Reading the interface of a minibinder for ssl0259

The starting design is a 73-residue minibinder that lays its first strand alongside a strand of its target, the bacterial UPF0150 protein ssl0259, and rests its first helix on the neighboring surface. All structures and binding effects described here are computed predictions, not laboratory measurements.

Target sequence: MNYPIVIYPCAEGGFVAEIPALCGCLAQGETLEETLEELMIVKDLWLETAQTHNQKLPSLEAEIAKIKMLSAA

Starting design: SNQLIIFRFPHDPNADEFSDAERAYLQAVVDFLRSRGIDLSIDDIEIPGPDEPFVVINYYLSDEVLDRIARPQ

The predicted pose of the binder on its target:
């Protein structure tokens, strides 16, 4: 599931990447590449944990629509 | 399937050019996208209008490009 990723700079330097659809799914790194690599590891663990606990996943279409509305505001 | 990535940071809507710090972040974004085959220049990025107090750059990247980052082995 390719939920939207949001990336922004850290005040102290480096970058944060997060998946707003997945609560707590975020990573930080010194470069964009490192940050995204770490985020993908965290995402895989998040989804694996959700599967193990039989959690329902967010709707991809709904989450894309949400993020596009926020970006337009 | 494509991945939506949103690069975001706040920007003073009354400023008519990017600061040095903002340009450094944008350059990192441009370099990242160029390494993935997307030819973008900082000069192509519009300064947001007074109703939009932050810069938002939205891109859809292929899973293959993102997988290369997330699984470097």
């Amino acid at each position: 599931m390719n939920y939207p990723i949001v990336i922004y700079p850290c005040a102290e330097g480096g970058f944060v990447a997060e998946i707003p659809a997945l609560c707590g799914c975020l990573a930080q790194g010194e470069t964009l590449e490192e940050t995204l690599e770490e985020l993908m590891i965290v995402k895989d663990l998040w989804l694996e944990t959700a599967q193990t606990h039989n959690q329902k996943l967010p709707s991809l279409e709904a989450e894309i629509a949400k993020i596009k509305m926020l970006s337009a505001a | 399937s494509n991945q939506l990535i949103i690069f975001r940071f706040p920007h003073d809507p009354n400023a008519d050019e990017f600061s040095d710090a903002e340009r450094a972040y944008l350059q990192a974004v441009v370099d990242f996208l160029r390494s993935r085959g997307i030819d973008l220049s900082i000069d192509d990025i519009e300064i947001p209008g007074p109703d939009e107090p932050f810069v938002v750059i939205n891109y859809y990247l292929s899973d293959e490009v993102l997988d290369r980052i997330a699984r470097p082995q």

Binder L4, I6 and R8 pair with target I5 and I7 through backbone hydrogen bonds. On the binder's first helix, Y25 and A28 cover target F15, F32 lies against target L32, E33 and L36, and R36 forms a salt bridge with target E33. Each design below is made from the template, meaning the best design so far, and compared with it.

Problem: What does E52R, a charge reversal in a binder loop, do?

Solution: Predicted binding stays about the same, and the starting design remains the template. Neither glutamate nor arginine keeps a steady hold on the target, which may be why the charge matters little.

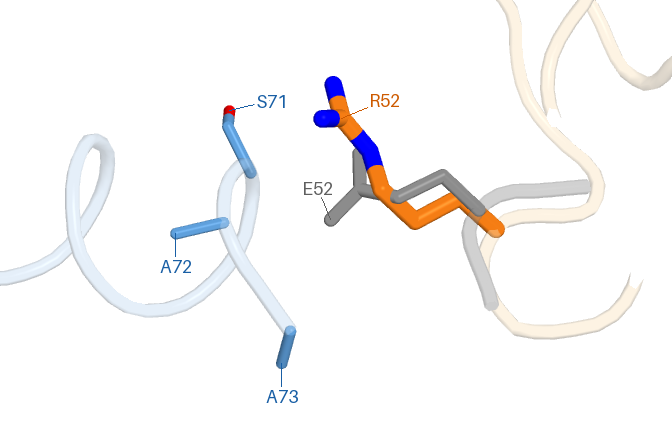
E52R near target S71, A72 and A73, with the old side chain in gray, the new one in orange and target residues in blue. These views use one predicted model apiece and draw its polar contacts as dashes; the text follows the consensus of the predictions, so the two can differ.

Problem: How does F54Y, in the binder's second strand, fare?

Solution: It is predicted to bind about as well and is not kept. Tyrosine adds a hydroxyl to the ring, but neither residue settles against the target. A backbone hydrogen bond appears between binder S1 and target N2, without evident benefit.

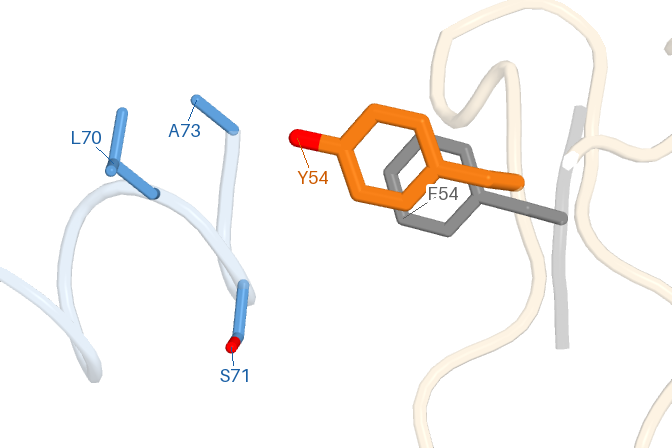
F54Y with target L70, S71 and A73.

Problem: What follows from S35R in the first helix?

Solution: The design is predicted to bind better and becomes the template. Serine only grazes target E33, whereas arginine forms a salt bridge with it. The longer, positively charged side chain probably helps by reaching an acidic group that binder R36 also engages.

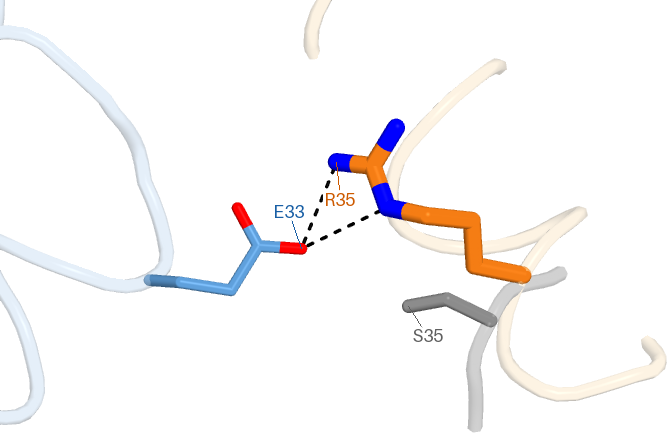
S35R beside target E33.

Problem: What happens with S1A+A70L, in the loops at either end of the binder?

Solution: The pair is predicted to bind worse and is dropped. Alanine lacks serine's hydroxyl and loses the hydrogen bond to target N2. At binder position 70, alanine touches target M40, while leucine also reaches L36 and E37. The lost bond or an awkward fit of the leucine could be responsible, but this design cannot separate them.

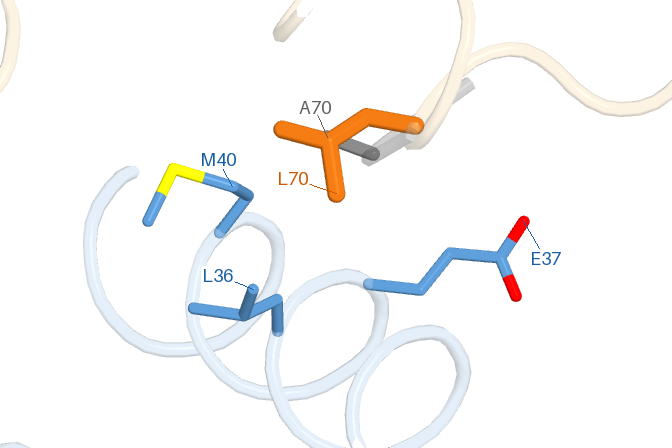
A70L with target L36, E37 and M40.

Problem: How does D31E+D67N, one change in each binder helix, compare?

Solution: Predicted binding is essentially unchanged, so the template stands. One change lengthens an acidic side chain and the other removes a charge, at positions with no lasting target contact before or after. Elsewhere, binder V56 comes to rest on target S71.

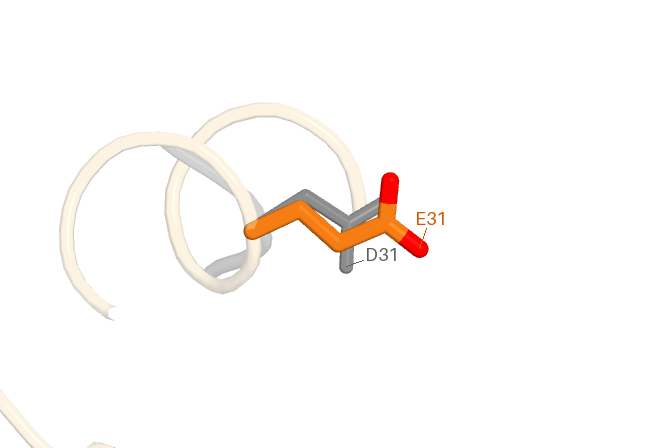
D31E, with no target residue near enough to be drawn.

Problem: What does F32V do in the first helix?

Solution: This design is predicted to bind far worse, and phenylalanine stays. Its ring spans target L32, E33 and L36, while valine no longer reaches L36. Binder I5, F7 and Y25 also lose contact with target L36, L32 and Y8, respectively. The large ring seems to fill a hydrophobic patch and support the packing around it.

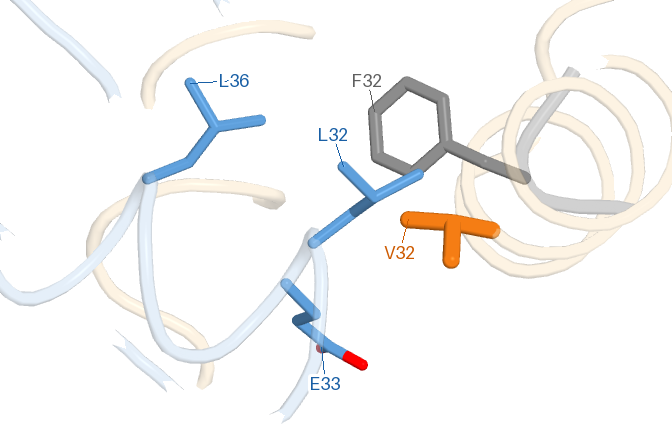
F32V against target L32, E33 and L36.

Problem: What comes of L4F+F7V, both in the first strand?

Solution: Predicted binding is far worse, and neither change is kept. In the template, binder L4 sits on target P4 and pairs with the backbone of target I5, while binder F7 touches target I7 and L32. The changed binder cannot be placed reliably, so its contacts are unknown. Crowding at position 4 and a cavity at position 7 are both plausible causes.

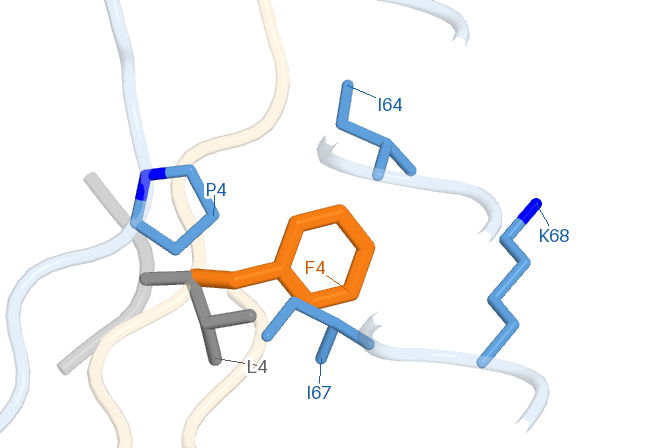
L4F with target P4, I64, I67 and K68.

Problem: How does R8M+Y25V, in the first strand and first helix, turn out?

Solution: There is little difference in predicted binding, and the template is retained. Methionine keeps arginine's contact with target V6 and its backbone pairing with target I7. Valine still touches target P9 but gives up tyrosine's contacts with target Y8 and F15 and its hydrogen bond to the I7 backbone. Binder A28 also leaves target F15. New packing of binder P10 on target P9 and binder Y60 on target K68 may offset these losses.

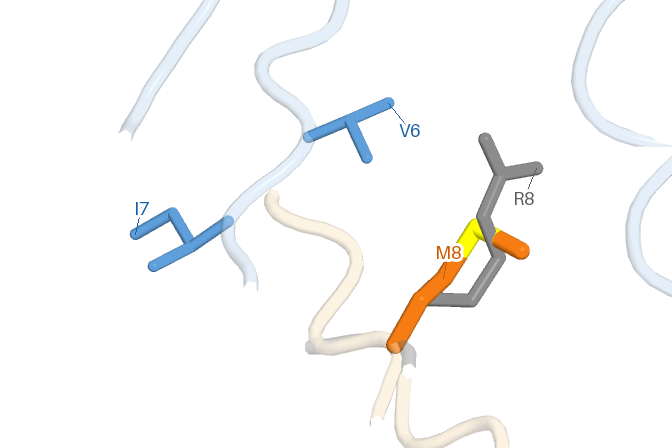
R8M beside target V6 and I7.

Problem: What is the effect of Q3L, early in the first strand?

Solution: It is predicted to bind worse and is set aside. Leucine lies against target N2 and I5 as glutamine does, but its nonpolar side chain cannot make the hydrogen bond to the backbone of target Y3. That is the likely cost, although binder R8 also loses contact with target V6.

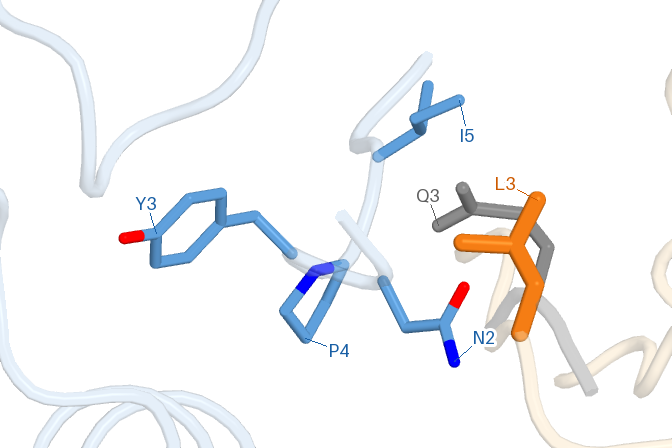
Q3L with target N2, Y3, P4 and I5.

Problem: What do two loop changes, E52D+I69R, do together?

Solution: The design is predicted to bind better, and both changes enter the template. Binder E52 only brushes target A73, and the shorter aspartate has no stable contact. At binder position 69, isoleucine touches target E33 and L36, while arginine touches only E33. Binder R8 loses its contact with target V6. A positive charge may suit this acidic part of the target, but neither change is tested alone.

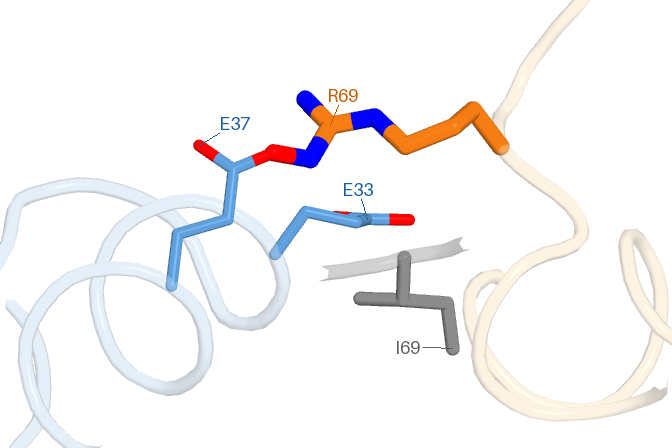
I69R with target E33 and E37, the old binder overlaid on the new pose.

Problem: What if the same loop position then takes R69H?

Solution: Binding is predicted to be much the same, and arginine stays. Histidine gives up the contact with target E33, and binder S1 loses its hydrogen bond to target N2. Since these losses cost so little, arginine's contact alone is unlikely to explain the preceding gain.

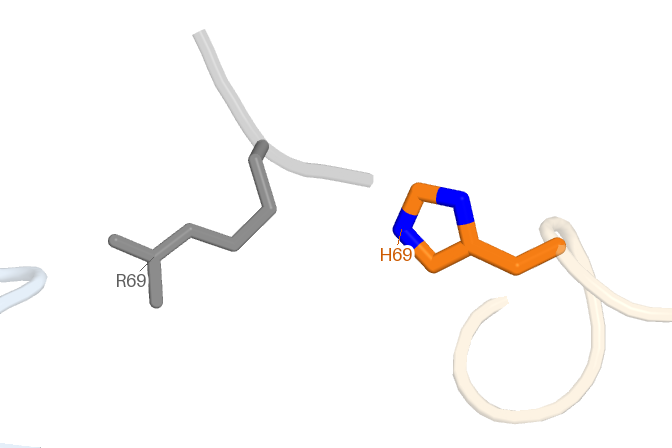
R69H, with the old binder overlaid on the new pose and no target residue close enough to draw.

Problem: How does F32M fare in the first helix?

Solution: The methionine design is predicted to bind worse and is not adopted. Both side chains reach target L32, E33 and L36. Binder V29 gains contact with target L32, but binder I5 and A28 part from target I7 and F15, respectively. Together with F32V, this suggests that a broad, rigid ring fits the patch better than a short or flexible side chain.

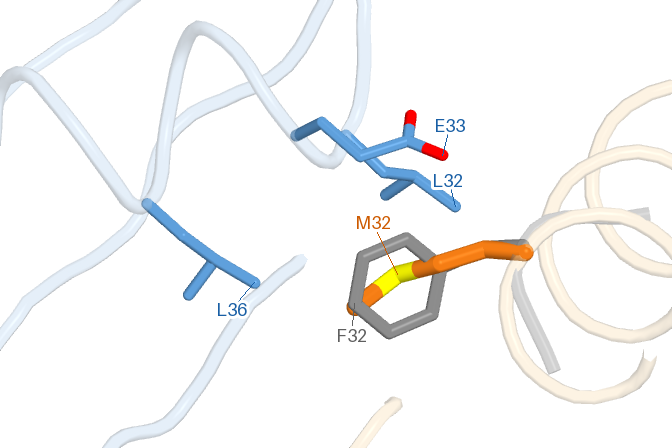
F32M against target L32, E33 and L36.

Problem: What does I6L do in the middle of the first strand?

Solution: Predicted binding holds level, and isoleucine remains. Leucine preserves the backbone bonds to target I5 and I7 and the packing against target V6 and I67. It also reaches target L70, while binder L4 picks up target I67. Either hydrophobic shape appears adequate here.

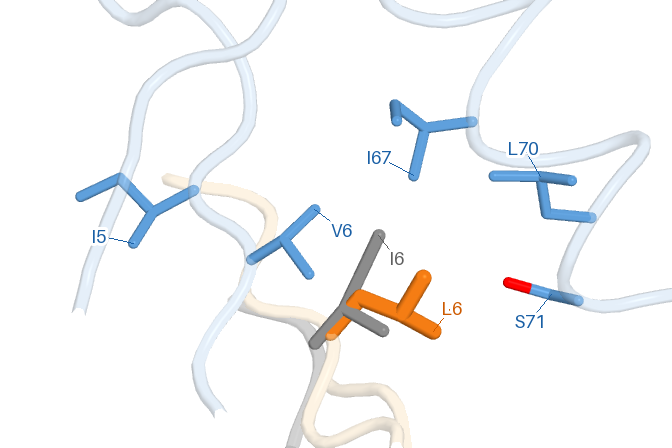
I6L among target I5, V6, I67, L70 and S71.

Problem: What about F9M, at the end of that strand?

Solution: This change is predicted to make the design bind better and is carried forward. Both side chains rest on target P9, but now binder P10 touches it too, and binder R8 regains target V6. Flexible methionine may let this stretch settle more closely against the target.

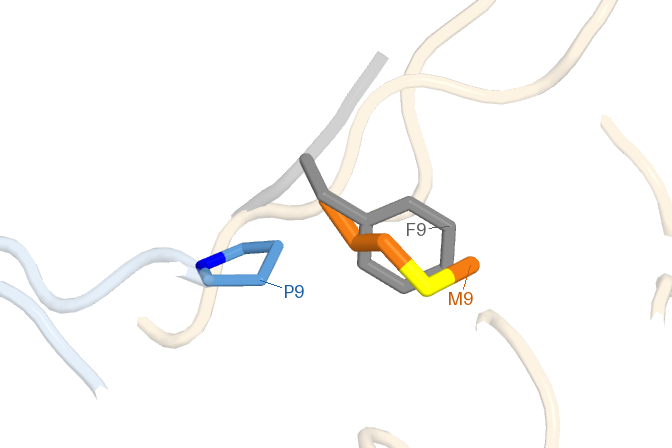
F9M beside target P9.

Problem: How does L4V+R69F, in the first strand and the C-terminal loop, compare?

Solution: The design is predicted to bind about as well as the template, which stays. Valine keeps leucine's contact with target P4 and backbone pairing with target I5. In this template, binder R69 touches target E33 and forms a salt bridge with E37; phenylalanine lies on target L36 instead. Binder I5 gains contacts with target I5 and L36, while binder R36 loses its packing on target E33 and binder Y60 its hydrogen bond to target K68. The gains and losses may balance.

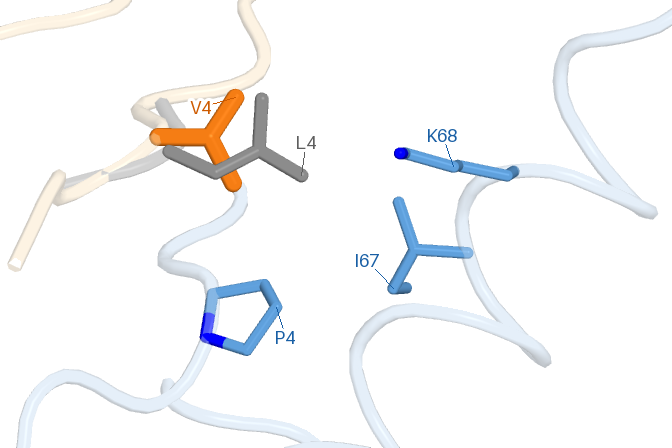
L4V with target P4, I67 and K68.

Problem: What does V29I do in the first helix?

Solution: It leaves predicted binding about where it is and is not kept. Despite its extra carbon, isoleucine only skims target L32, just as valine does.

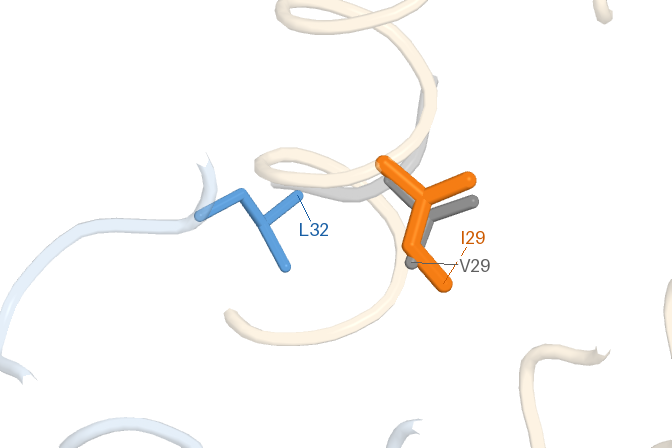
V29I near target L32.

Problem: What happens with A28S in the same helix?

Solution: No clear shift in binding is predicted, so alanine stays. Serine is also small and still sits on target F15, its hydroxyl apparently tolerated. Binder P10 loses its contact with target P9.

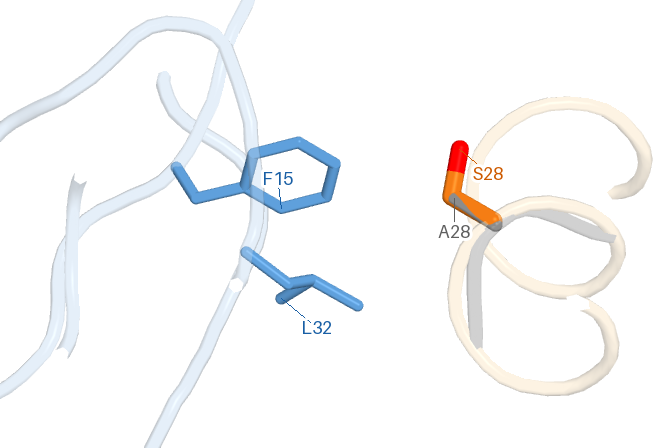
A28S with target F15 and L32.

The best design overall carries F9M+S35R+E52D+I69R. It is predicted to bind far better than the starting design, and its interface is modelled with confidence.

Final design: SNQLIIFRMPHDPNADEFSDAERAYLQAVVDFLRRRGIDLSIDDIEIPGPDDPFVVINYYLSDEVLDRRARPQ

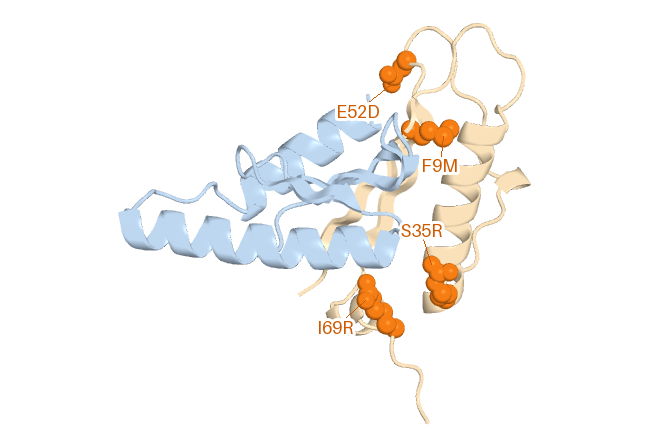
The whole final complex, with the target in pale blue, the binder in pale orange and side chains that differ from the start as orange spheres.

The predictions favor a binder strand that pairs with target I5 and I7 and presents hydrophobic side chains along the way. On the binder, they favor a hydrogen-bonding glutamine at position 3, isoleucine or leucine at 6, and methionine over phenylalanine at 9. The first helix does best with phenylalanine at 32, covering target L32 and L36, and arginine at 35, joining R36 at target E33. Arginine at binder position 69 suits the acidic surface but appears replaceable, and the changes tried at 28, 29, 31, 54 and 67 matter little.

The same predictions argue against replacing binder F32 with valine or methionine, removing the polar group of binder Q3, or making the paired changes L4F+F7V and S1A+A70L.